The target was a DNA helicase from Burkholderiaceae, or possibly a single domain of it.

Target sequence: MSQLPEYEVVCLDKGNPDLFYESRSMSTLAGQLAQVIQTEGPVSQAVVFKRVTRAWGLSRVGIRIEAHLSALVPRNFARTNDVGTTFYWPEHANPSTWEGVRVPGIDTEARRSIDEIALEELGNAAVYILAQHGGTSRDGLAKAVCRLLGVTRTTAEAGARISQALTHGRVPSVAVVVDGSVHLRK

The starting design was a minibinder of 65 residues: HESEEEIKKKIRDLDDALQGLREVYENTFGPRIKEGTLTEEDTIMFRKAYIDVQESYIDLQKALQ

Structure prediction before any mutation:
Amino acid sequence: MSQLPEYEVVCLDKGNPDLFYESRSMSTLAGQLAQVIQTEGPVSQAVVFKRVTRAWGLSRVGIRIEAHLSALVPRNFARTNDVGTTFYWPEHANPSTWEGVRVPGIDTEARRSIDEIALEELGNAAVYILAQHGGTSRDGLAKAVCRLLGVTRTTAEAGARISQALTHGRVPSVAVVVDGSVHLRK
Amino acid sequence: HESEEEIKKKIRDLDDALQGLREVYENTFGPRIKEGTLTEEDTIMFRKAYIDVQESYIDLQKALQ
Repeated sequence: MSQLPEYEVVCLDKGNPDLFYESRSMSTLAGQLAQVIQTEGPVSQAVVFKRVTRAWGLSRVGIRIEAHLSALVPRNFARTNDVGTTFYWPEHANPSTWEGVRVPGIDTEARRSIDEIALEELGNAAVYILAQHGGTSRDGLAKAVCRLLGVTRTTAEAGARISQALTHGRVPSVAVVVDGSVHLRK
Repeated sequence: HESEEEIKKKIRDLDDALQGLREVYENTFGPRIKEGTLTEEDTIMFRKAYIDVQESYIDLQKALQ
């Protein structure tokens, strides 16, 4: 029985906070941004910046840090925009064809909120569940996706985001909604 | 002090927020007010920088209690 991979949180070397804005640190910061994207991608910009910022002894990503790190993200990573939220994709990952689904391991620090998971991954999780259990209601599917991915709150906002994922990317070509139930296409 | 390292982090966060607000004012908001060229985007950026200072200060207050 195949198992889904676990979401892994990157381990970054610590930086000196006094040097964070210095030009001599720019290549190190760019490398760390790349490390987060390659390890955790598809991953939101907020998460990428949080990981790097914390490695340098700062805990809050404000407008100054955001501007500094935005300028340093290497350009070789694909980007998708999810209603104003940028997601970065590992090198050579194609957002339109990527089929990955990552689950939480036993490490609670690897738990993601619904907004930290790309629409493409949410959609892939929905497809996976439909393949395992057959057709289900929208509400049942949303709860199953949250359970699979370790999202502890199936709020109205989480349900809405999962519903959005069902109409996004590759999902409409493999799944259909009929009378409030979601099914894989034959 | 058990939370001494945490207090130092909060002080650094506040210092960074203050520098961010200063930069936004000096580089954009102040000059554009004087020139009459201020945009809605400039106002939003200034407000965001100001909120960063407020939230960082609140976080520091909590850590000192």

The site comprised a target loop running from Gly57 to Gly62, the helical residues Ile63, Arg64 and Ile65 just beyond it, and a neighbouring patch that included Pro17, Asp18 and Tyr21. The binder met this surface with two helices. All statements about binding here rest on computed structures and outcomes, and none on experiment. Each candidate was made from, and compared with, the best design so far, called the template.

The first candidate changed binder aspartate 16 to valine, and predicted binding was much weaker. From the first helix, Asp16 had hydrogen-bonded to target Tyr21, formed a salt bridge with Arg64 and rested against Ile65. Valine can supply neither polar interaction, which may explain why the candidate could not be placed reliably on the target.

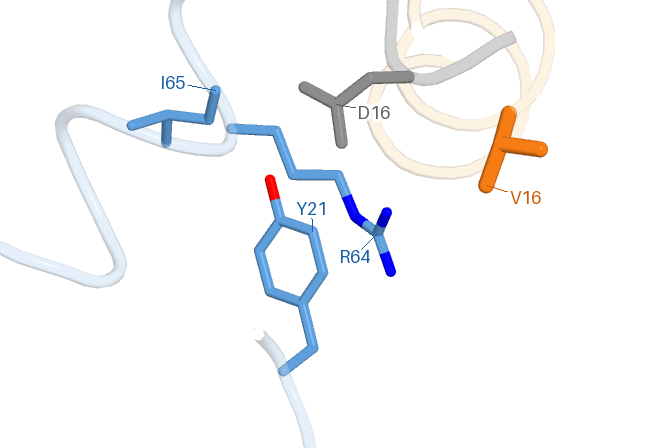
Aspartate 16 to valine, overlaid on the template's pose, with the old side chain in gray, the new one in orange and target Tyr21, Arg64 and Ile65 in blue. Throughout, dashed lines are the polar contacts of just the one model drawn; the text goes by what most predictions agree on, which may be fewer bonds.

A candidate combining arginine 12 to tyrosine with methionine 45 to leucine outperformed the template in silico. On the first helix, Tyr12 kept the arginine's contacts with target Pro17 and Leu58 and added a hydrogen bond to Asp18. On the second, Leu45 only grazed target Ile63, as methionine had. The new bond offered a plausible explanation, although neither replacement was tested alone. Both were carried forward.

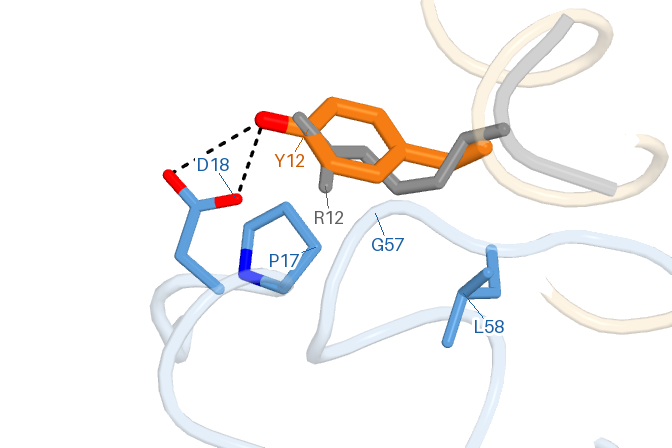
Arginine 12 to tyrosine, beside target Pro17, Asp18, Gly57 and Leu58.

Changing alanine 49 to proline sent computed binding sharply down. Ala49 had lain against target Ile63, whereas the candidate had no dependable docked arrangement. Proline lacks the backbone amide hydrogen that a helix uses for bonding, so it probably distorted the binder's second helix.

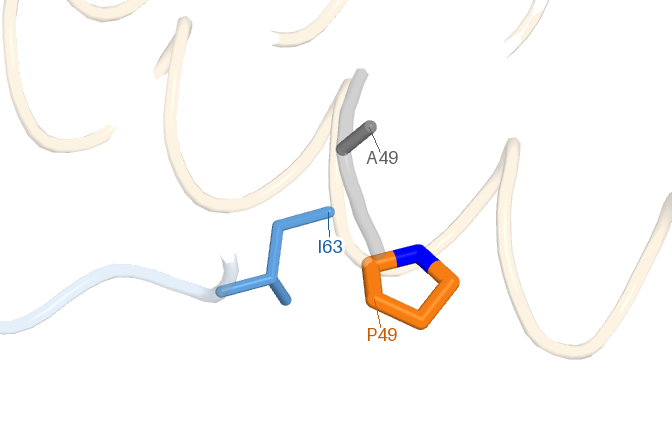
Alanine 49 to proline, overlaid on the template's pose near target Ile63.

With aspartate 52 to tyrosine, the design ranked far lower. Asp52, also on the second helix, had paired with target Arg60, touched Gly62 and hydrogen-bonded to the backbone of Ile63. No trustworthy complex emerged with tyrosine, whose large neutral ring was presumably a poor substitute for a compact carboxylate so close to the target's main chain.

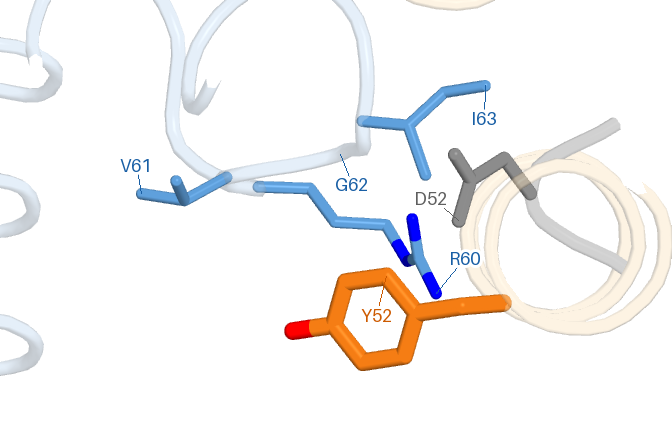
Aspartate 52 to tyrosine, overlaid on the template's pose beside target Arg60, Val61, Gly62 and Ile63.

The replacement of glutamate 23 with threonine was expected to hurt binding. Glu23 had reached from the first helix to form a salt bridge with target Arg64. Threonine, shorter and uncharged, made no lasting contact with the target, and the missing ion pair was the likely cost.

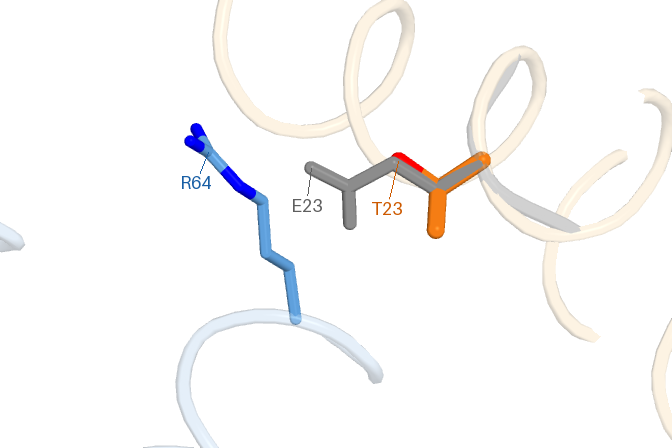
Glutamate 23 to threonine, with target Arg64.

Lysine 48 to valine, on the second helix, underperformed in silico by a wide margin. Lys48 had only brushed target Ile63. Valine held no steady contact, while binder Leu45 now settled against Ile63. These small shifts did not explain so large a loss, though valine's low helix propensity may have contributed.

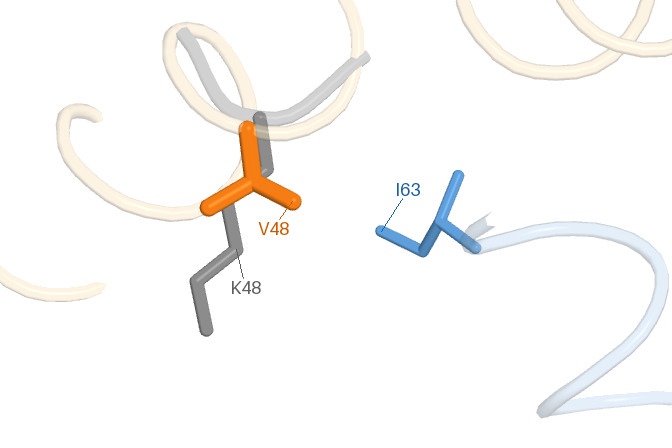
Lysine 48 to valine, near target Ile63.

When lysine 9 to arginine was combined with aspartate 16 to leucine, predicted binding was far weaker. Lys9, on the first helix, had made only a glancing contact with target Gly57, while Asp16 had bonded to Tyr21 and Arg64. The candidate's position on the target was uncertain. The earlier valine result cast suspicion on the loss of Asp16, but an effect of Arg9 could not be excluded.

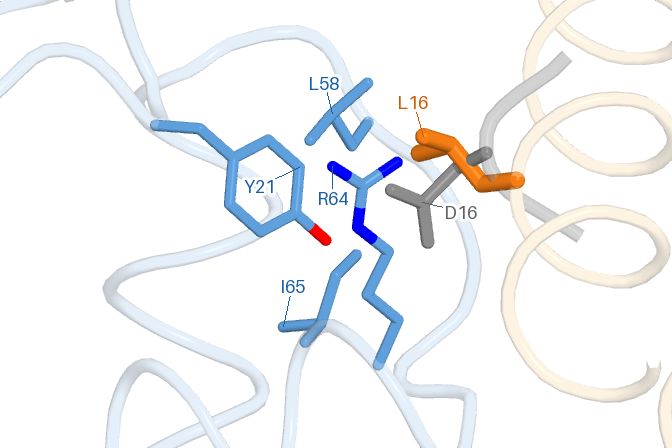
Aspartate 16 to leucine, among target Tyr21, Leu58, Arg64 and Ile65.

Glutamate 23 to lysine drove computed binding steeply down. Where the salt bridge had been, a positive side chain now stood close to the positive target Arg64. Turning attraction into repulsion was the probable cause.

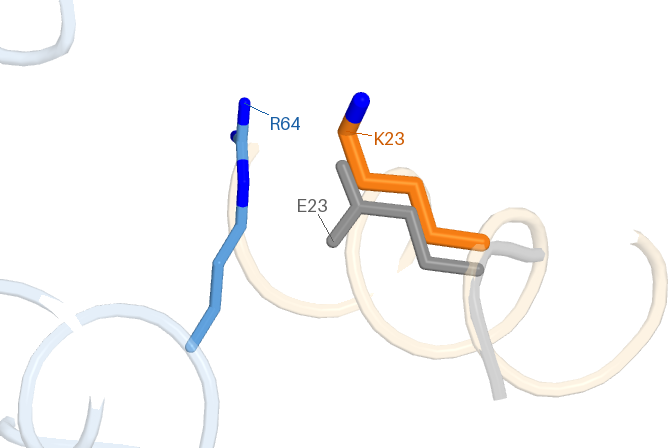
Glutamate 23 to lysine, with target Arg64.

Another candidate changed glutamate 23 to leucine and ranked much lower. Leucine scarcely reached target Arg64 and could not pair with its charge. Elsewhere, binder Asp52 lost its packing against target Arg60, and a new salt bridge from binder Lys48 to target Glu66 evidently did not compensate.

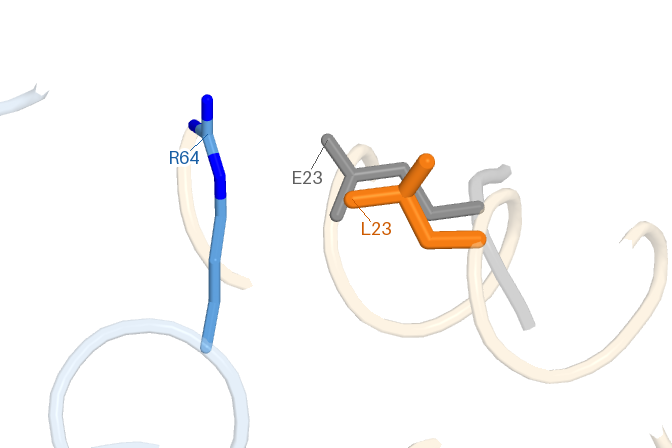
Glutamate 23 to leucine, with target Arg64.

Isoleucine 33 to alanine was expected to help binding, and this candidate became the template. Neither side chain at this first-helix position made a persistent contact with the target, so the contacts left the gain unexplained. Alanine's strong preference for helices might have acted indirectly through the binder's fold.

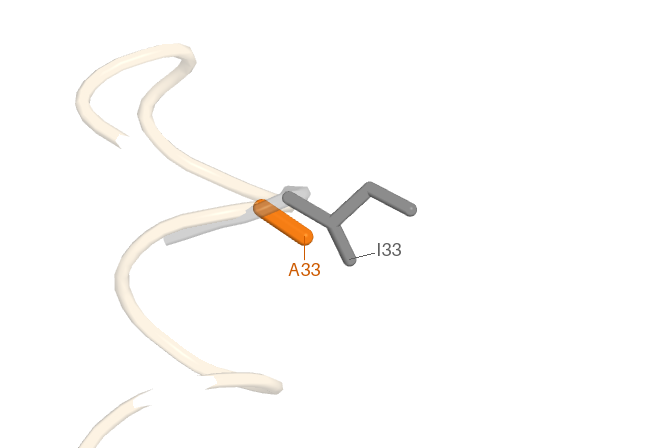
Isoleucine 33 to alanine, with no target residue near enough to be drawn.

On changing lysine 9 to methionine, computed binding went up. In the template, Lys9 had lain against target Gly57 alone, whereas Met9 extended along Gly57, Leu58 and Ser59. A flexible, nonpolar chain apparently covered this loop better than one with a charged tip. The replacement was kept.

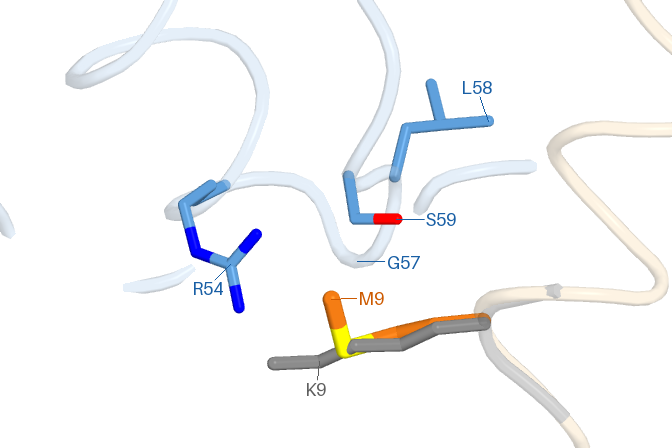
Lysine 9 to methionine, beside target Arg54, Gly57, Leu58 and Ser59.

Glutamate 23 to leucine was tried again on the updated template and underperformed in silico, by a smaller margin than before. Leucine now rested against target Arg64, but the salt bridge was absent, and binder Asp52 again lost its packing against target Arg60. Touching Arg64 seemed to be no substitute for balancing its charge.

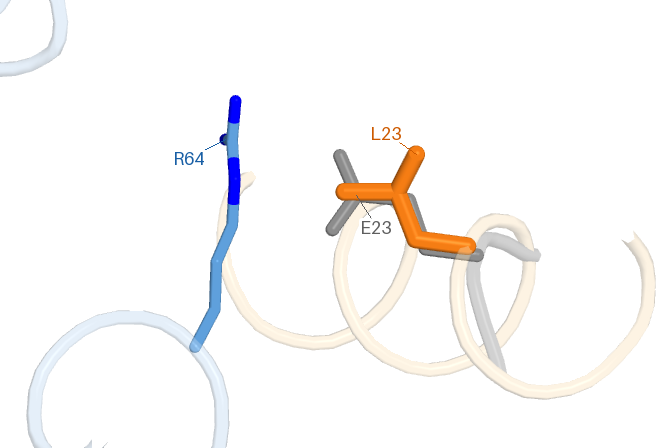
Glutamate 23 to leucine, beside target Arg64.

Aspartate 13 to glutamate made predicted binding much weaker. From the first helix, Asp13 had hydrogen-bonded to the side chain of target Ser59 and to the backbone of both Ser59 and Arg60. Glu13 kept the bonds to Ser59 and touched Leu58, but lost Arg60. Binder Met9 exchanged target Gly57 and Ser59 for Pro17, binder Tyr12 lost Pro17, and binder Lys48 paired with target Glu66. Because the charge was unchanged, the extra methylene group had probably upset a close fit to the loop.

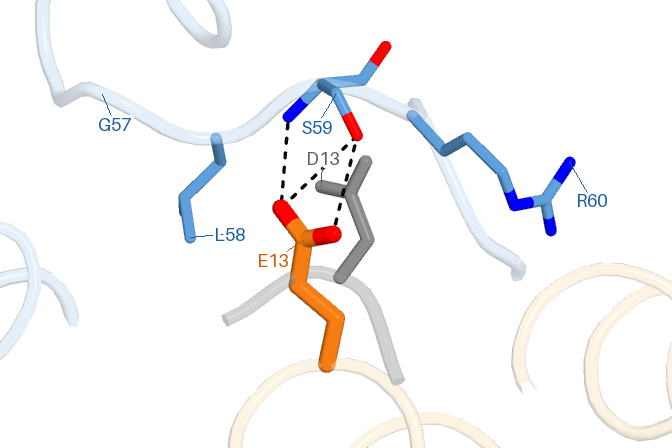
Aspartate 13 to glutamate, beside target Gly57, Leu58, Ser59 and Arg60.

Tyrosine 12 to isoleucine, together with leucine 45 to glutamate, ranked far lower. Ile12 still touched target Pro17 and Leu58 but gave up the packing and hydrogen bond with Asp18, while Glu45 remained at the fringe of target Ile63. Binder Asp16 shifted its packing from target Arg64 to Leu58, and binder Met9 and Ala49 parted from target Gly57 and Ile63, respectively. The lost hydrogen bond may have mattered, but the effects of the two replacements could not be separated.

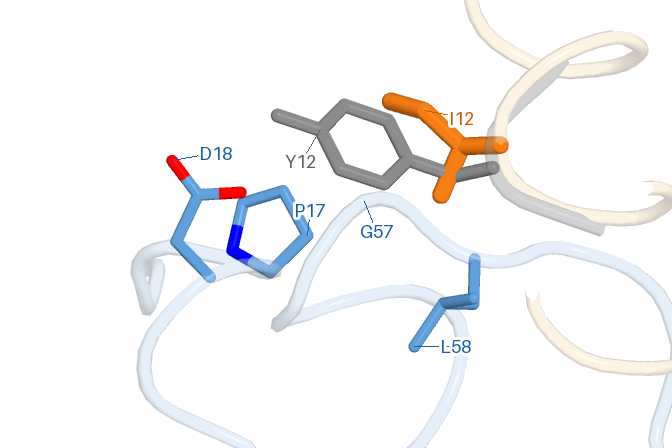
Tyrosine 12 to isoleucine, beside target Pro17, Asp18, Gly57 and Leu58.

Pairing glutamine 19 to glutamate with serine 56 to valine was expected to hurt binding severely. Gln19, on the first helix, had leaned on target Arg64, and Ser56, on the second, had just skimmed target Arg60. An extra acid near an arginine might have seemed attractive, but the complex could not be modelled with confidence, and the old contacts did not reveal which replacement was responsible.

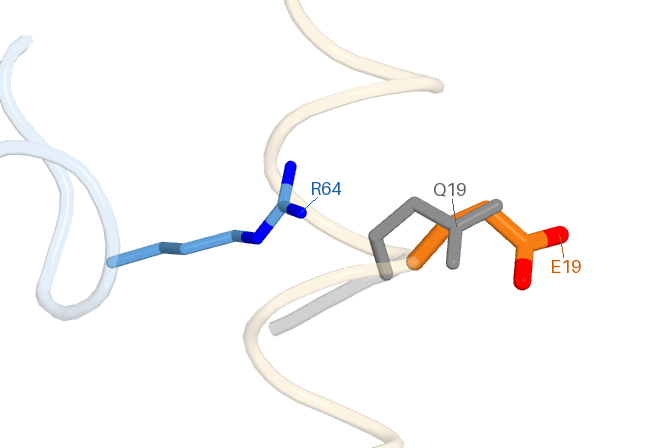
Glutamine 19 to glutamate, overlaid on the template's pose near target Arg64.

The best design overall carried lysine 9 to methionine, arginine 12 to tyrosine, isoleucine 33 to alanine and methionine 45 to leucine. It ranked far higher than the starting design, and its interface was predicted with confidence.

Final sequence: HESEEEIKMKIYDLDDALQGLREVYENTFGPRAKEGTLTEEDTILFRKAYIDVQESYIDLQKALQ

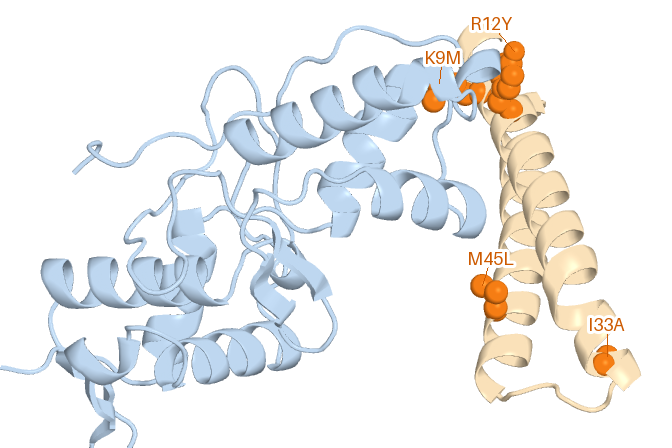
The whole final complex, with the target in pale blue, the binder in pale orange and the side chains that differ from the start as orange spheres.

Against this target, the predictions favored a binder with precisely placed acids: Asp13 on the target loop at Ser59 and Arg60, Asp16 at Tyr21 and Arg64, Glu23 at Arg64, and Asp52 at Arg60 and the Ile63 backbone. Binder Glu55 also paired with target Arg60, and binder Lys10 hydrogen-bonded to target Ser59, though neither was varied. Around these, the preferred design had a flexible nonpolar chain at position 9, a tyrosine at position 12 that reached target Asp18, Gln19 against target Arg64, and the helix-compatible Lys48 and Ala49 against target Ile63. The predictions disfavored removing the charge at positions 16, 23 or 52, reversing it at 23, lengthening the acid at 13, and placing valine at 48 or proline at 49 in the second helix.